# A minibinder on the β-sheet of an Lrp/AsnC regulator

The target was an archaeal transcriptional regulator of the Lrp/AsnC family, or possibly one domain of it: MLKALILINTDSGAESEVSEKLLEIPAVKAVHIVYGVYDIIVEMEVEGYEELRSTVSKIRSIPRVRSTTTLIVTR

The starting design was a minibinder of 72 residues: MEFKSLEEFLEYAKQQIEQAKKEGNKEEAISVAETVVIAAAIFAKQNGEQLSEEVQELLREIIKAVEEFLNS

Here is the predicted structure of the unmutated complex.
Amino acid sequence: MLKALILINTDSGAESEVSEKLLEIPAVKAVHIVYGVYDIIVEMEVEGYEELRSTVSKIRSIPRVRSTTTLIVTR
Amino acid sequence: MEFKSLEEFLEYAKQQIEQAKKEGNKEEAISVAETVVIAAAIFAKQNGEQLSEEVQELLREIIKAVEEFLNS
Repeated sequence: MLKALILINTDSGAESEVSEKLLEIPAVKAVHIVYGVYDIIVEMEVEGYEELRSTVSKIRSIPRVRSTTTLIVTR
Repeated sequence: MEFKSLEEFLEYAKQQIEQAKKEGNKEEAISVAETVVIAAAIFAKQNGEQLSEEVQELLREIIKAVEEFLNS
């Protein structure tokens, strides 16, 4: 099991809309709307790097997501 | 962009703060510091362990650098 944080920037005002879409993704365990250089922090659990890459790709395809940054928690 | 450790992420954050200082952008420095504190807290929760001494030192350096910039 691989754990990661995904740090997301969205268009201004899109945080709730994007968060709803994020919660539809099975690998997503929690979504935090935050203040700072990132708008959303996602807690994610996947079985391996292939699923991680696939899930990040899905997240990047959500309308109004501008960028993602992955922070690996478990090695 | 991908970071394999919290230390790597915090080193990147230090660079962003130094760039914000060069640009005179106090708002960006504040935003970086806020994100770092939140991300570190969630990281510690998920990992189930206290943050390493190296991470704690990096966090202190980041907060101090932003505070000094805001007061300059």

All structures and changes in binding described here came from computation, not experiment.

The site consisted mainly of β-strands and adjoining loops. At one edge, the binder's Met1 and Phe3 formed backbone hydrogen bonds with the target strand carrying Thr70 and Ile72, while its Glu2 made a salt bridge to target Arg53. Phe9, on the binder's first helix, rested on target Leu7, Tyr38 and Leu71.

The binder's second helix crossed the site. Its Ser31, Val32 and Thr35 met the target loop around Val37, and its Ile38, Ile42 and Phe43 covered a largely nonpolar surface including target Leu5, Val34, Ile41, Leu71 and Val73. Further along, binder Lys45 and Gln46 made polar contacts with target Glu43.

Each variant was built from and compared with the baseline, the best design up to that point.

## The N-terminal loop and first helix

F3V/L6Y/F9Y was predicted to be deleterious. In the baseline, binder Phe3 lay against target Thr69, and binder Leu6 only grazed target Leu71. The variant could not be placed reliably, so its contacts were unknown. Valine may have covered too little of the strand, or the hydroxyl added at position 9 may have been poorly accommodated.

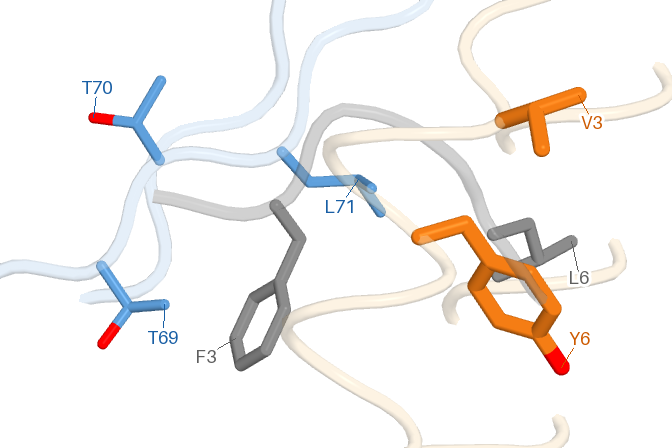
F3V and L6Y overlaid on the baseline pose near target Thr69, Thr70 and Leu71, with old side chains gray, new ones orange and target residues blue. Each close-up shows one of several predicted models, with close polar atoms joined by dashes; the discussion ignores those that don't recur across predictions.

Computed binding also went down with K4R/F9V, which yielded no dependable complex. Binder Lys4 had scarcely reached target Ile72, and arginine preserved its charge. The likelier cause was the loss of the Phe9 ring, since valine offers much less surface to target Leu7, Tyr38 and Leu71, but the two substitutions were not separated.

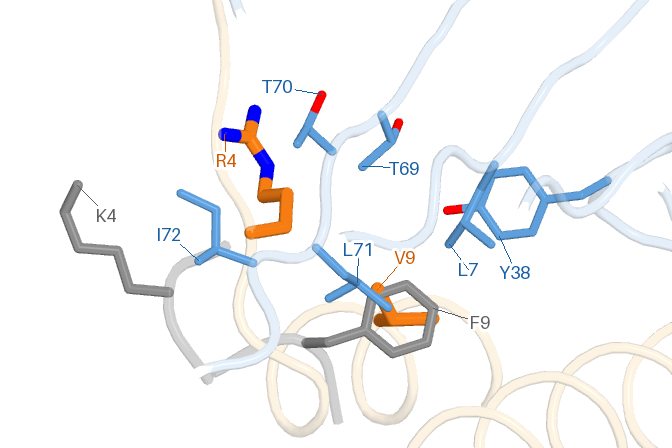
F9V and K4R with target Leu7, Tyr38 and the strand from Thr69 to Ile72.

The single substitution E2Q was expected to hurt. Binder Glu2 had lain against target Thr70 and paired with target Arg53. Glutamine has nearly the same shape but cannot form a salt bridge, so lost attraction may have mattered in this design, although the variant's placement was too uncertain to show it.

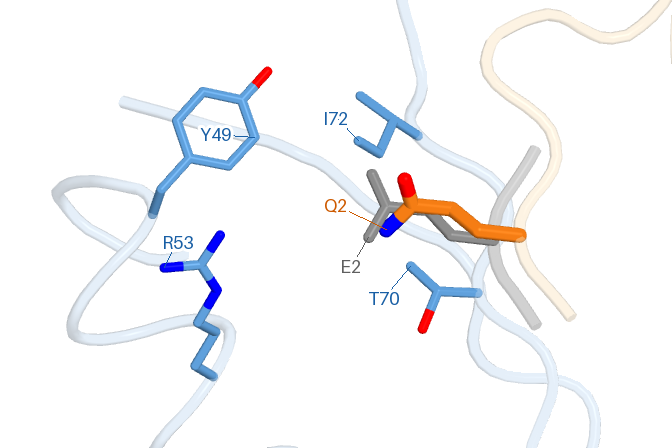
E2Q beside target Tyr49, Arg53, Thr70 and Ile72.

S5I was predicted to destabilize the complex. Binder Ser5 had made only glancing contact with target Leu71 and Ile72, and no clear binding mode emerged with isoleucine, so the contacts offered no explanation. Serine just before a helix often caps it, a role isoleucine cannot fill.

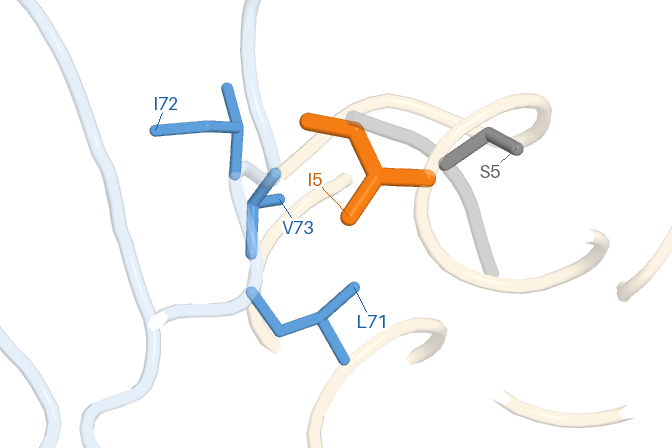
S5I superimposed on the baseline pose beside target Leu71, Ile72 and Val73.

## The second helix across the sheet

F9I/V32L/I42R was expected to be a weaker binder, and its position on the target was unresolved. It removed the Phe9 ring and enlarged the binder side chain facing target Val37. It also put a charge where binder Ile42 had covered target Leu5, His32, Ile41 and Glu43. Burying arginine there could be costly despite the nearby glutamate, though any of the three substitutions might have been responsible.

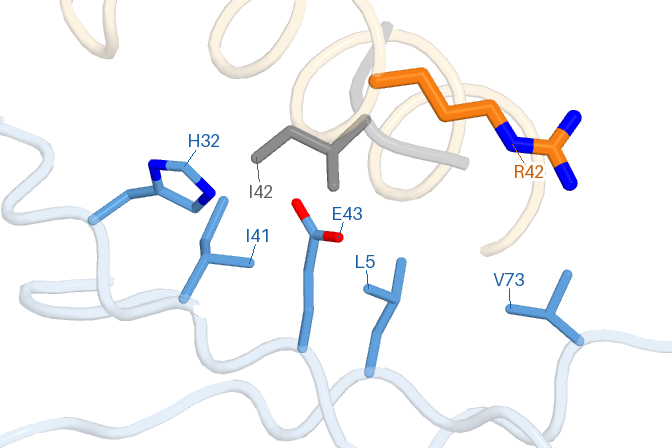
I42R among target Leu5, His32, Ile41, Glu43 and Val73.

With K4Q/I42L/F43Y, computed binding went up, and this variant became the baseline. Binder Leu42 kept the contacts with target Leu5, His32 and Ile41 but no longer met target Glu43. Binder Tyr43 covered target Leu71 and Val73 as phenylalanine had, and binder Gln4 stayed peripheral.

Elsewhere, binder Gln46 exchanged its hydrogen bond to target Glu43 for one to the backbone of target Ala4, while binder Phe9 and Val32 lost their packing against target Leu7 and Val37, respectively. The helix may have settled more favorably while keeping its hydrophobic character, but no one substitution could be credited.

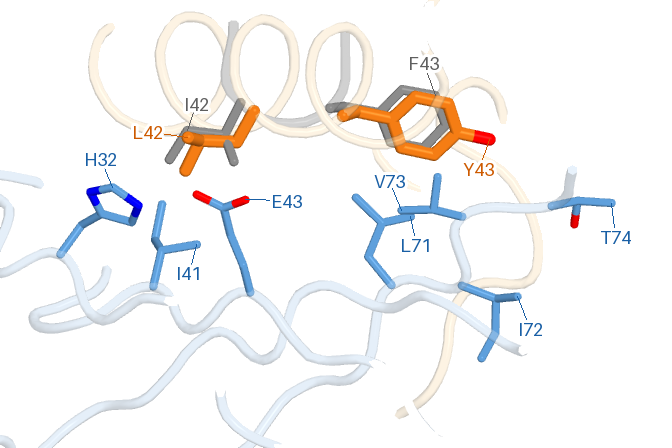
I42L and F43Y with target His32, Ile41, Glu43 and Leu71 through Thr74.

L6T/L42V was predicted to be strongly deleterious, and gave no trustworthy model of the complex. Valine is shorter than leucine and less suited to a helix, so it may have left target Leu5, His32 and Ile41 poorly covered. Binder Leu6 had hardly contacted the target, but a polar replacement could have disturbed the binder's own packing.

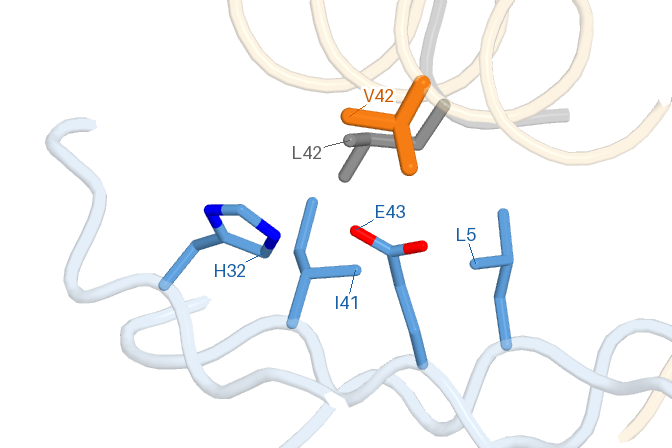
L42V laid onto the baseline pose, facing target Leu5, His32, Ile41 and Glu43.

S31A/Q46L was predicted to stabilize the complex greatly and was carried forward. Binder Leu46 retained a backbone hydrogen bond to target Lys3 and lay against target Lys3, Ala4 and Glu43, giving up glutamine's hydrogen bond to Ala4 and its contact with Val73. Binder Ala31 touched target Gly36, where serine had also reached Val37. Among other shifts, binder Phe9 regained target Leu7 and binder Asn47 met target Arg75.

Leucine can pack against the aliphatic stems of charged residues, and both new residues favor helices. Either effect could have contributed, and the share of each substitution remained unknown.

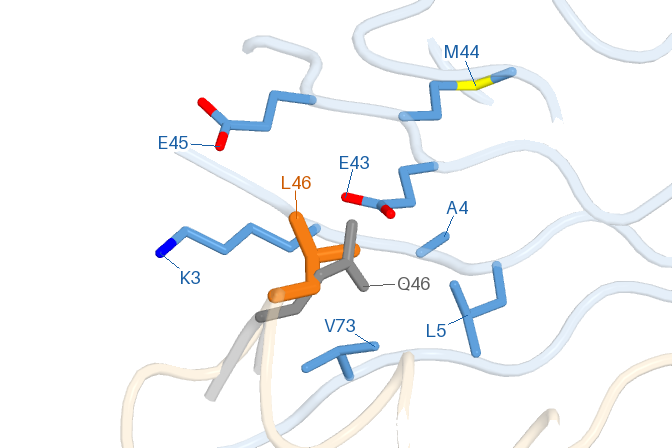
Q46L with target Lys3, Ala4, Leu5, Glu43 and neighboring residues.

## The edge strand and the Val37 loop

Computed binding fell sharply with E2R/F3L/Y43K, for which no reliable arrangement was found. In the baseline, binder Tyr43 covered target Leu71 and Val73 and now hydrogen-bonded to target Thr74, while binder Phe3 lay on target Thr69 and Leu71. The variant removed both rings and brought a positive charge near target Arg53, all plausible liabilities.

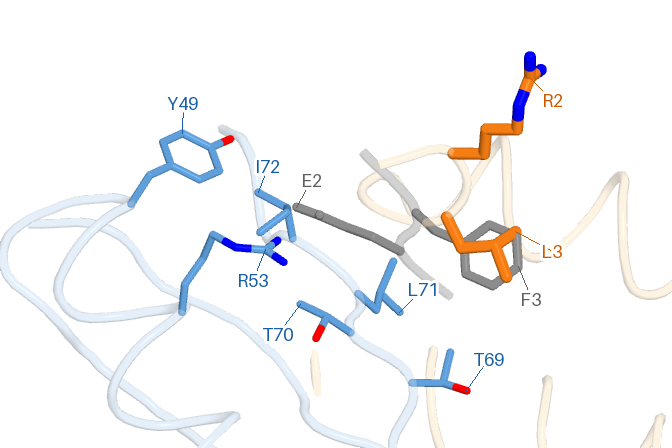
F3L and E2R overlaid on the baseline pose, with target Tyr49, Arg53 and Thr69 through Ile72.

T35V was expected to give a weaker binder. Binder Thr35 had hydrogen-bonded to the backbone of target Val37 and rested against target Tyr38. Valine, similar in shape but without a hydroxyl, touched target Gly36, Val37 and Tyr38, and binder Ala31 gained a backbone hydrogen bond to Val37. These additions apparently did not repay the loss of threonine's polar bond.

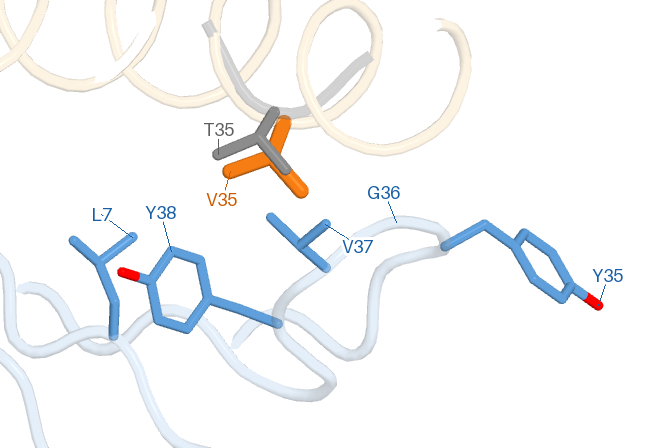
T35V beside target Leu7 and the loop from Tyr35 to Tyr38.

E2Q/L6E/I38M was predicted to destabilize the complex severely, leaving its geometry undetermined. Binder Glu2 had contacted target Thr70 and Ile72, and binder Ile38 had rested on target Val34. E2Q alone had been unfavorable in the starting design, but the salt bridge was absent from this baseline. A charge at position 6 or a more flexible side chain at 38 could equally have contributed.

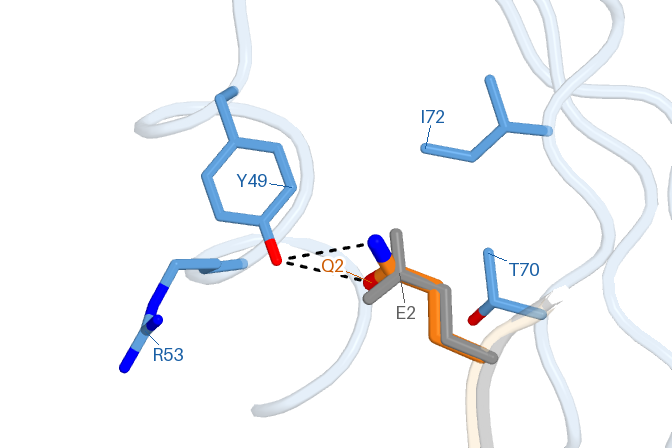
E2Q with target Tyr49, Arg53, Thr70 and Ile72.

S5N/E57R was predicted to be neutral and was not retained. Binder Asn5 skimmed target Leu71, Ile72 and Thr74 as serine had, and position 57, on the binder's third helix, made no lasting target contact with either side chain. Binder Leu46 lost its packing against target Glu43. Asparagine, unlike isoleucine, caps helices well, which may explain why it was tolerated.

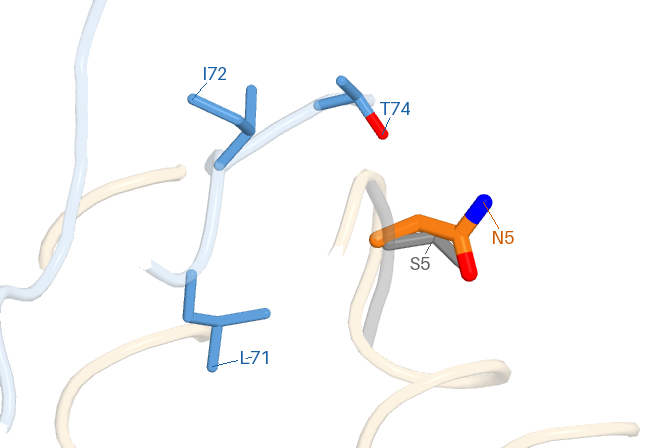
S5N near target Leu71, Ile72 and Thr74.

E2W left computed binding essentially unchanged, and the baseline kept glutamate. Tryptophan preserved the contacts with target Thr70 and Ile72 and extended to target Leu52 and Val56. A negative charge was thus dispensable here, perhaps because the indole supplied compensating packing that glutamine could not.

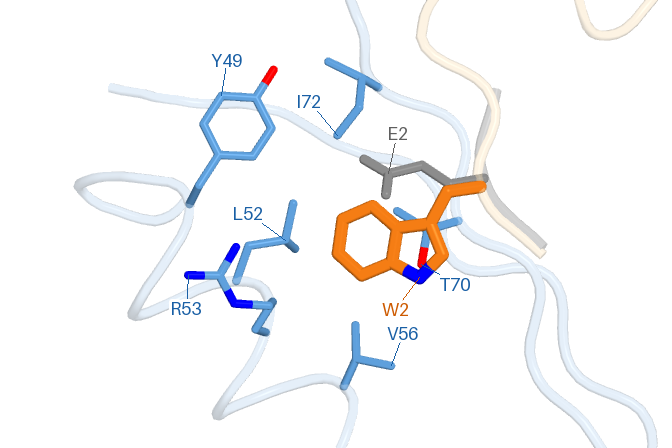
E2W among target Tyr49, Leu52, Arg53, Val56, Thr70 and Ile72.

## The surface around Leu71

F9L was expected to hurt greatly. Binder Leu9 still touched target Leu7 and Leu71, as phenylalanine had, so the identity of its partners did not explain the result. Elsewhere, binder Asn47 and Glu49 lost their contacts with target Arg75, while binder Ile38 and Leu46 gained some packing. The ring may have filled this space more completely or held the helices in register, consistent with the poor predictions for all the earlier variants that replaced it.

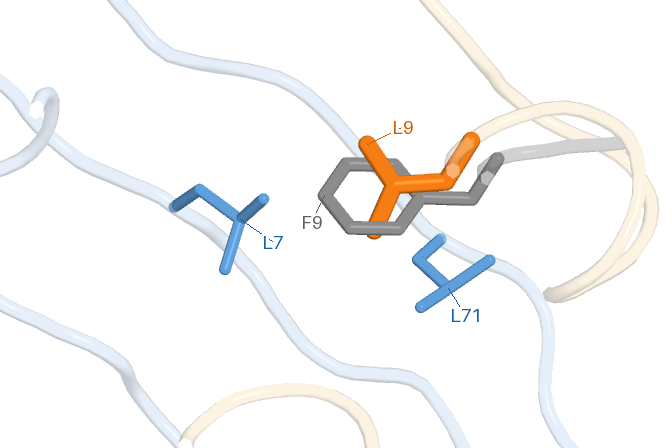
F9L against target Leu7 and Leu71.

V32L/Y43N was expected to be a much weaker binder and could not be positioned with confidence. Asparagine probably could not reproduce the coverage of target Leu71 and Val73 by binder Tyr43, or its reach to target Thr74. However, V32L, facing target Val37, had now appeared in two unfavorable variants and may have shared the responsibility.

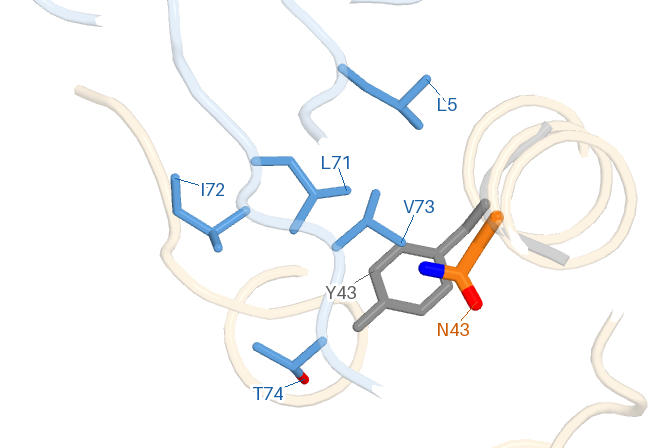
Y43N superimposed on the baseline pose, with target Leu5 and Leu71 through Thr74.

## The rim beside Val37

E28M was predicted to be beneficial and became the baseline. Like glutamate, methionine at this position in the binder's second helix only brushed target Val37. Binder Glu34 gained a hydrogen bond to the backbone of target Gly36, whereas binder Tyr43 lost a hydrogen bond to target Thr74 and binder Asn47 lost contact with target Arg75. The effect was probably indirect, perhaps through helix stability or altered local charge.

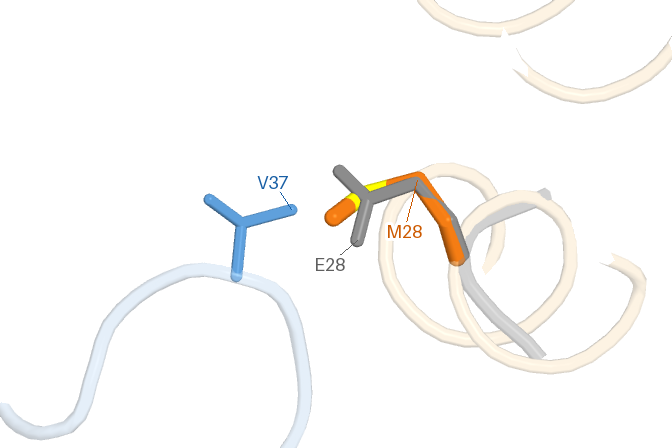
E28M beside target Val37.

## The interface as a whole

The best design combined K4Q/E28M/S31A/I42L/F43Y/Q46L. It had a confidently modelled interface and was expected to be a far stronger binder than the starting design.

Its sequence was: MEFQSLEEFLEYAKQQIEQAKKEGNKEMAIAVAETVVIAAALYAKLNGEQLSEEVQELLREIIKAVEEFLNS

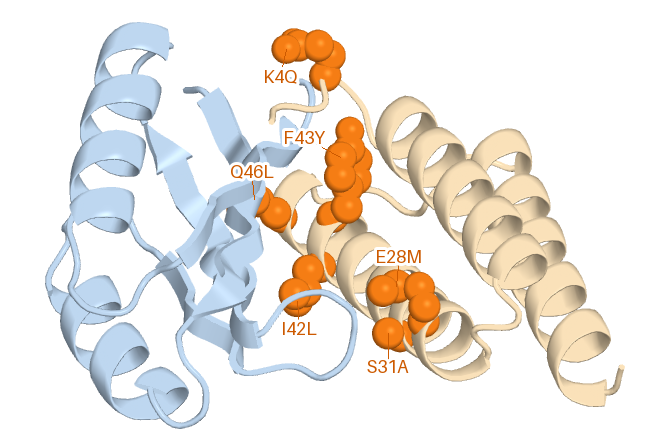
The whole final complex, with the target pale blue, the binder pale orange and side chains that differ from the start as orange spheres.

The predictions favored a binder that paired its N-terminal backbone with target Thr70 and Ile72 and covered the sheet with nonpolar side chains. Single substitutions gave the clearest support for binder Phe9 over target Leu7 and Leu71, for a hydrogen-bonding Thr35 at the target's Val37 loop, and for methionine over glutamate at binder position 28. Combined substitutions pointed to a small Ala31, leucines at 42 and 46, and aromatic rings at 3 and 43 in the binder, whose Lys45 kept its salt bridge to target Glu43.

The predictions disfavored replacing binder Phe9, removing the hydroxyl at 35, and placing glutamine at 2 or isoleucine at 5. Variants with shorter or charged side chains at binder positions 42 or 43 also fared poorly, though always alongside other changes. Wider contact alone, as with tryptophan at 2 or valine at 35, did not raise computed binding.